Q: How can a small helical binder grip a surface where oily side chains lie among acidic groups and exposed backbone? Burying the first is favorable, but the others need new partners if they lose their water. The target is the biopolymer transporter Tol from Arthrobacter.

Target sequence: MVFDLGTWSAECVFETADFVIEAPNWTPDGAELVVNCDGLLYRTAPRPGGQPQVIFTGSVTDANNDHVISPDGRSLYLSSQDGHLYRVPLTGGDATRITTGEDGLEARYLHGISPDGGTLVHIGVRGDAHGSTTSNIFAVSVEGGRTHRLTDSPHAHDGAEYSPDGRWLYFNSERGSGRPGDSQLFRMRPDGTGMEQLTDDARVNWFPHLSPDGSTLVYLSYPPGVQGHPADETVLLRVADATARGAVDAVELLGGQGTLNVNSWAPDGRRFAYVEYPVPDPAGDGVPAERRR

Starting 89-residue minibinder: MRRLARQLESMIKEADYVFFKYVRGKDRRLRREYKSLMKELFLLYEDVRNGRLSRREQRERRREYRRLDREFRRFVRDVLRAYRRYRRR

Modelled complex:
Amino acid sequence: MVFDLGTWSAECVFETADFVIEAPNWTPDGAELVVNCDGLLYRTAPRPGGQPQVIFTGSVTDANNDHVISPDGRSLYLSSQDGHLYRVPLTGGDATRITTGEDGLEARYLHGISPDGGTLVHIGVRGDAHGSTTSNIFAVSVEGGRTHRLTDSPHAHDGAEYSPDGRWLYFNSERGSGRPGDSQLFRMRPDGTGMEQLTDDARVNWFPHLSPDGSTLVYLSYPPGVQGHPADETVLLRVADATARGAVDAVELLGGQGTLNVNSWAPDGRRFAYVEYPVPDPAGDGVPAERRR
Amino acid sequence: MRRLARQLESMIKEADYVFFKYVRGKDRRLRREYKSLMKELFLLYEDVRNGRLSRREQRERRREYRRLDREFRRFVRDVLRAYRRYRRR
């Protein structure tokens, strides 16, 4: 699905009953969408009638739903189920591992790249001594080396991405609430300072994404009481200003996980992509899409 | 080697077409077969596209292509067999 702010309407550009298509991301030239399907990444047209074409990622065949494209359009960065970040040419090629195991992180979820293309921001997951897990925000150079912790909290964090001017990191976190699973939108400076809470409503808000000019925010909003990042919920895609003020409901859909994991704004700043997961036709032979992270 | 690279590109596109058009349901075996085939095709494509290959190396890559062509044809047969069973439900 591609939503157009100018017409305030959406168009279906690819539909399937048999494959879980997730996490659409526009190429910087606006020509294609990059999507995840079963651990592989595919290019597809942002219009009806396109066929997905696999992007060669070398030996990496277990990408999770989180990937970013360099601002110059040359590189694709992805997080793998093996717990590491990788770089590949956007046209396809060998995967270069960026991260090492020295930071003790068990998983990484990549959501952001700096506007200069030099720094990645990702979620890092670690178990603690009590069998619980923590998810905090980390930064690493695209050339590799030491990872830098930007948050150190028992609360969950996700969806960390740069503003287009590089002055802010936008993310969602449970840190603003005593209610389990109550995720709201935040922003902070890229060094981890100056944290601001942007939403404090009854819904559960995930994955803030800024338009290319930084003026418009789209985010995923779950019903009150939802915990985690589940699939198959009735969710809203909300559009607001860069501080989450003036939010309006653009789309109501059956979705959640895979719907809006990565920044899916087109370069025109007018359209964004998302995935919905409607209930299969009972007369058809389709099985509801199976989701994973 | 340009011709071999184009043959590999065509096979990759055809494998994608067959996969998305005919694979139905949650057949983990067919999905693993597709991933394995694509990985091998991409590794051979990289060698042929970017390598400066001796005549011996070129013969080795053509042998590998013929092996992968047989694996590709097996994948297509396995997919079409599973598709016919699926339609009978």
């Amino acid at each position: 699905m591609v939503f157009d702010l100018g017409t305030w309407s959406a168009e279906c550009v690819f539909e399937t009953a048999d494959f879980v298509i997730e996490a659409p991301n526009w190429t910087p030239d606006g020509a294609e969408l990059v999507v995840n399907c079963d651990g592989l990444l595919y290019r597809t047209a942002p219009r009806p009638g396109g066929q997905p074409q696999v992007i060669f990622t070398g030996s990496v065949t277990d990408a999770n739903n989180d990937h970013v494209i360099s601002p110059d359009g040359r590189s694709l960065y992805l997080s793998s189920q093996d717990g590491h970040l990788y770089r590949v040419p956007l046209t396809g090629g060998d995967a270069t591992r960026i991260t090492t195991g020295e930071d003790g992180l068990e998983a990484r979820y990549l959501h952001g790249i700096s506007p200069d293309g030099g720094t990645l921001v990702h979620i890092g997951v670690r178990g603690d001594a009590h069998g619980s897990t923590t998810s905090n925000i980390f930064a690493v150079s695209v050339e590799g080396g030491r990872t830098h912790r930007l948050t150190d909290s028992p609360h969950a964090h996700d969806g960390a991405e740069y503003s287009p001017d590089g002055r802010w990191l936008y993310f969602n976190s449970e840190r603003g609430s005593g209610r389990p699973g109550d995720s709201q939108l935040f922003r902070m400076r890229p060094d981890g300072t100056g944290m601001e809470q942007l939403t404090d409503d009854a819904r559960v808000n995930w994955f803030p994404h800024l338009s290319p000019d930084g003026s418009t925010l789209v985010y995923l909003s779950y019903p009150p009481g939802v915990q985690g990042h589940p699939a198959d919920e009735t969710v809203l895609l909300r559009v607001a200003d860069a501080t989450a003020r003036g939010a309006v409901d653009a789309v109501e859909l059956l979705g959640g996980q895979g719907t809006l994991n990565v920044n899916s704004w087109a370069p025109d700043g007018r359209r964004f992509a998302y995935v919905e997961y409607p209930v299969p036709d009972p007369a058809g032979d389709g099985v509801p899409a199976e989701r994973r992270r | 080697m340009r011709r071999l690279a184009r043959q590999l590109e065509s096979m990759i596109k055809e494998a994608d077409y067959v996969f998305f058009k005919y694979v139905r349901g949650k057949d983990r075996r067919l999905r693993r077969e597709y991933k394995s085939l694509m990985k091998e095709l991409f590794l051979l494509y990289e060698d042929v596209r970017n390598g400066r290959l001796s005549r011996r190396e070129q013969r080795e890559r053509r042998r590998e292509y013929r092996r992968l062509d047989r694996e590709f044809r097996r994948f297509v047969r396995d997919v079409l067999r599973a598709y016919r069973r699926y339609r009978r439900r």

A: Every structure and outcome here is computed, not measured. Each trial makes one swap in the parent sequence, meaning the best design so far.

Q: Does F19W, in the binder's first helix, compromise recognition of the target?

A: No, predicted recognition is about the same. Either ring rests against the target's own F19, so the larger one seems to add little. The parent sequence stays.

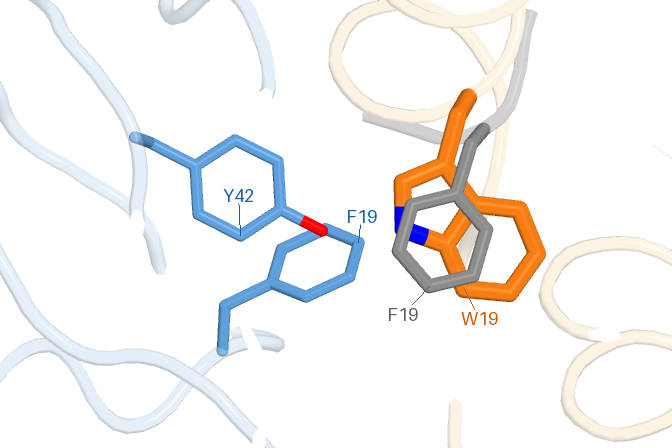
Binder swap F19W near target F19 and Y42, with the old side chain gray, the new one orange and target residues blue. These views use one predicted model apiece and draw its polar contacts as dashes; the description keeps to bonds found in a majority of the models.

Q: If F20N were made next door, would binding suffer?

A: Yes, predicted binding would suffer badly. Binder F20 nestles against target F19, Y42 and P52, whereas the variant cannot be placed reliably. A small polar amide is probably a poor match for those rings.

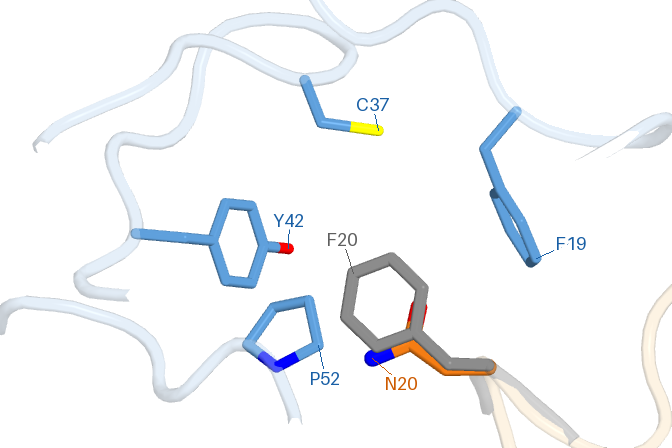
F20N, overlaid on the parent's pose, near target F19, Y42 and P52.

Q: Does F20Y bring about stronger binding than the parent sequence has?

A: No, predicted binding weakens sharply, and no dependable pose emerges. Tyrosine keeps the ring but adds a hydroxyl, which may lack room or a hydrogen-bond partner among target F19, Y42 and P52.

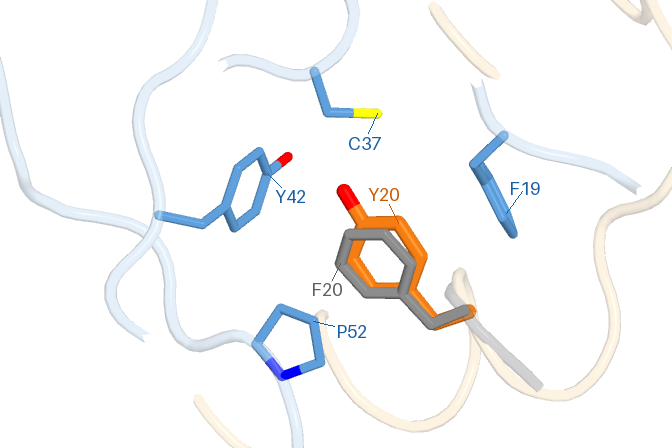
F20Y, overlaid on the parent's pose, near target F19, Y42 and P52.

Q: How does predicted affinity change with K39Q, in the second helix?

A: It holds steady. Lysine lies against target S59, while glutamine only grazes G58, S59 and T61 in that loop. The charge seems to matter little in this pose, and the swap is not kept.

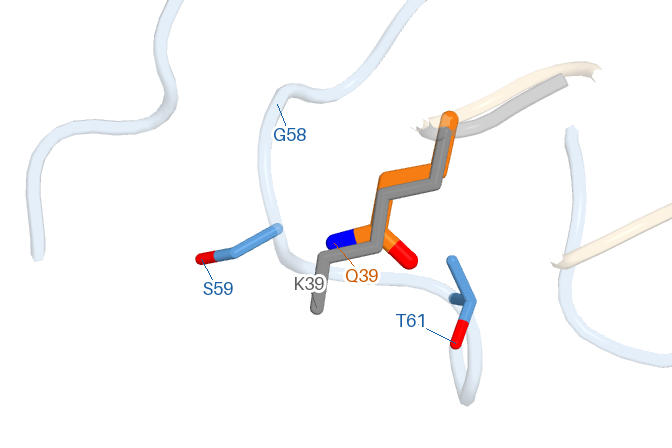
K39Q beside target G58, S59 and T61.

Q: Is binding preserved in the F20M variant?

A: No, it is greatly reduced in the prediction, with no trustworthy pose. Methionine is oily but flexible. Taken with asparagine and tyrosine, this suggests that target F19, Y42 and P52 favor a flat, wholly nonpolar ring.

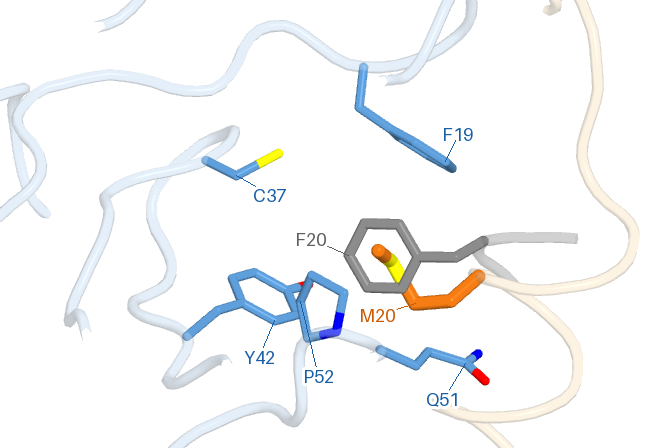
F20M near target F19, Y42 and P52.

Q: Does R24H, in the loop between the first two helices, compromise recognition?

A: Yes, predicted recognition is compromised. Arginine lies against target D18 and forms a salt bridge with it. The variant's placement is uncertain, but histidine, shorter and mostly neutral, probably cannot replace that pairing.

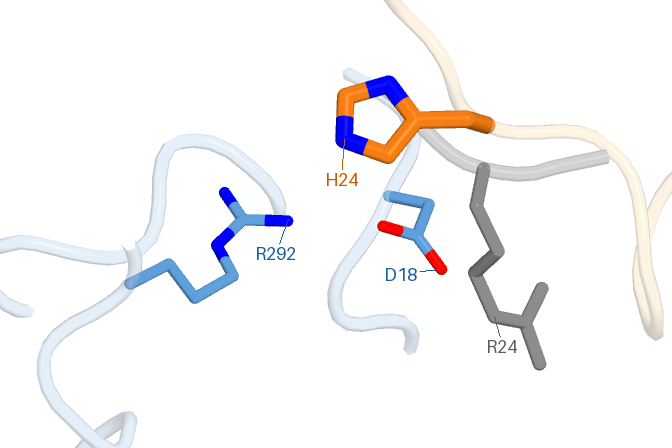
R24H with target D18 and R292.

Q: If F42W were made in the second helix, would binding suffer?

A: No, it is expected to hold steady. Phenylalanine touches target V54 and F56; tryptophan keeps F56 but trades V54 for G92. Binder K35 also gains a salt bridge to target D38 and loses a hydrogen bond to target T61. These exchanges may cancel, and the parent sequence stays.

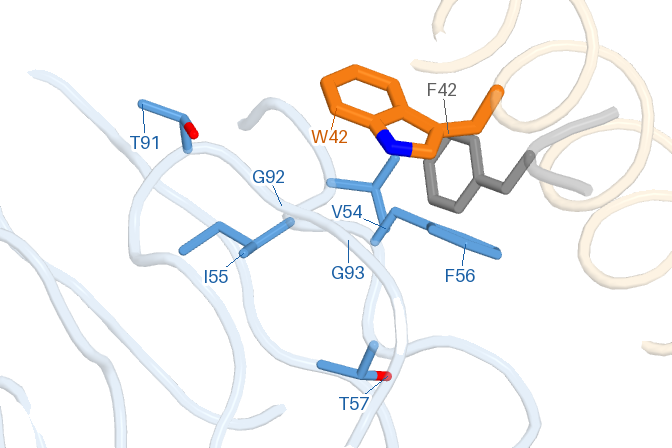
F42W near target V54, F56 and G92.

Q: Does R24Y bring about stronger binding?

A: No, modelled binding weakens, and the pose is uncertain. Like histidine, tyrosine lacks arginine's dependable positive charge, so this parent may rely on the salt bridge to target D18.

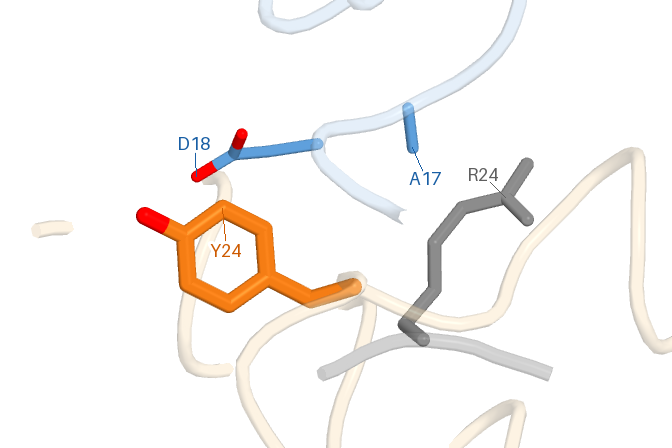
R24Y beside target A17 and D18.

Q: Describe the change in predicted affinity from I12Y, in the first helix.

A: Predicted affinity falls. Isoleucine only brushes target V54, and the variant has no reliable pose, so the contacts do not explain the loss.

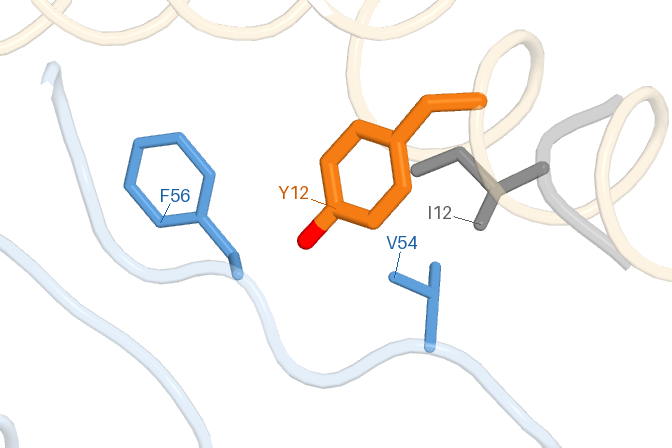
I12Y near target V54 and F56.

Q: Is binding preserved with K35F, in the second helix?

A: Preserved and greatly improved, the prediction says. Lysine hydrogen-bonds to the backbone of target D38 and T61. Phenylalanine instead settles against target F19, C37, D38 and L40, and covering that largely oily patch plausibly outweighs polar bonds that water can also supply.

The binder shifts too. Its D27 backbone gains a hydrogen bond to target D18, and its K39 reaches target D38 and L40. Binder V23 leaves target F19, and binder R24 loses its salt bridge, apparently dispensable in this pose. This variant becomes the parent sequence.

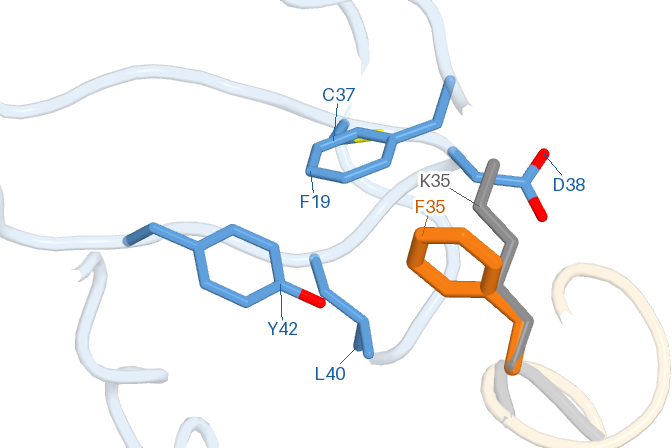
K35F, with the old binder overlaid on the new pose, near target F19, C37, D38 and L40.

Q: Does R31S, a turn earlier in that helix, compromise recognition?

A: No, predicted recognition improves. Arginine presses on target D18 and F19, which serine scarcely reaches. Binder R28 gains contact with target V287, while binder F35 loses target L40 and binder K39 loses a hydrogen bond to target T61. A smaller side chain may let its neighbors settle, though the contacts give no clear cause. R31S joins K35F in the parent sequence.

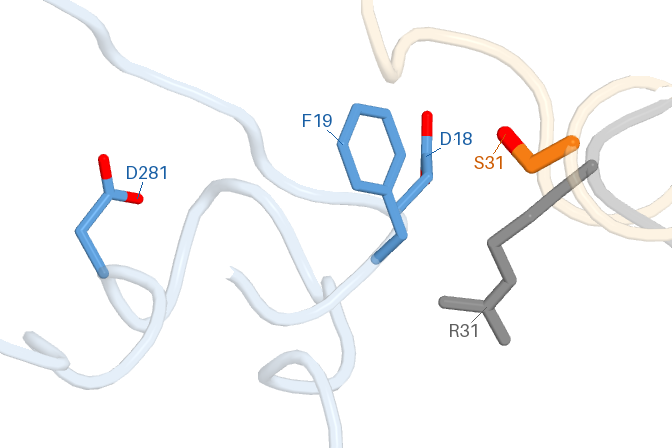
R31S near target D18, F19 and D281.

Q: If F35S were made, would binding suffer?

A: Yes, predicted binding would suffer. The ring's packing against target F19, C37, D38 and Y42 gives way to a hydrogen bond with D38. Serine, like the original lysine, offers polar bonding where nonpolar coverage seems more valuable. Binder F35 stays.

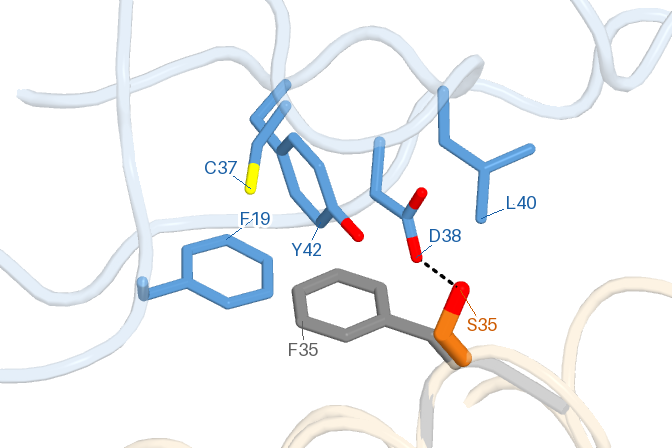
F35S near target F19, C37, D38 and Y42.

Q: Does the loop swap D27N bring about stronger binding?

A: No, computed binding roughly matches that of the parent sequence, which is retained. Both residues hydrogen-bond to target D18 through their own backbone, which probably explains why the change matters little.

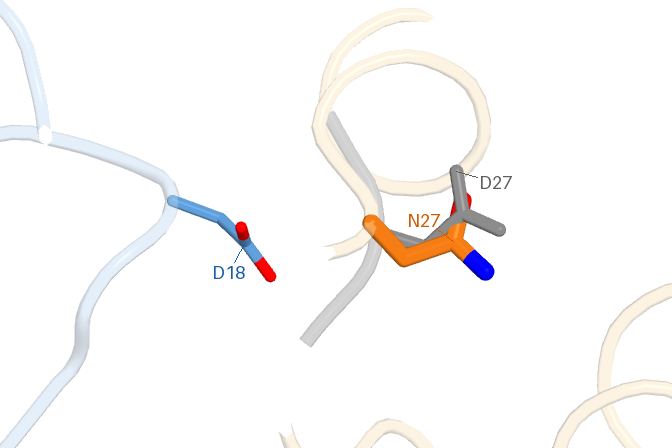
D27N beside target D18.

Q: What happens to predicted affinity in the Y34M trial, in the second helix?

A: It falls. Tyrosine both leans on target Y42 and hydrogen-bonds to it, while methionine hardly makes contact. Losing the ring, the hydroxyl or both could be responsible.

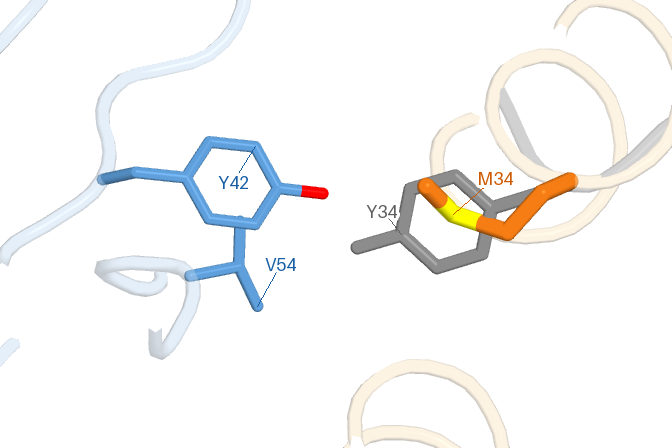
Y34M near target Y42 and V54.

Q: Which design comes out best overall?

A: The one carrying K35F and R31S, predicted to bind far better than the start, with a confidently modelled interface.

Final sequence: MRRLARQLESMIKEADYVFFKYVRGKDRRLSREYFSLMKELFLLYEDVRNGRLSRREQRERRREYRRLDREFRRFVRDVLRAYRRYRRR

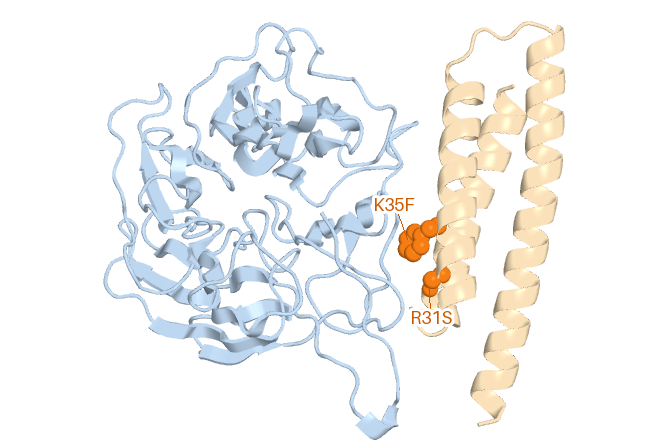
The whole final complex, target pale blue and binder pale orange, with the changed binder side chains S31 and F35 as orange spheres.

Q: What does this target want from a binder?

A: The predictions favor an aromatic core: phenylalanine at binder position 20 against target F14, Y42 and P52, phenylalanine at 35 over target F19, C37, D38 and Y42, and tyrosine at 34 bonded to target Y42. Binder F19 and F42 extend that core, and in the starting design each tolerates tryptophan without benefit.

Polar contacts surround it. Binder D16 bonds to the backbone of target V54, the binder's loop backbone meets target D18, and binder K39 and R49 pair with target D38 and D94 respectively, although no trial isolates these bonds. At binder position 31, small serine is favored over arginine.

The predictions argue against asparagine, tyrosine or methionine at binder position 20, lysine or serine at 35, and methionine at 34. At least in the starting design, they also disfavor tyrosine at 12 and histidine or tyrosine at 24.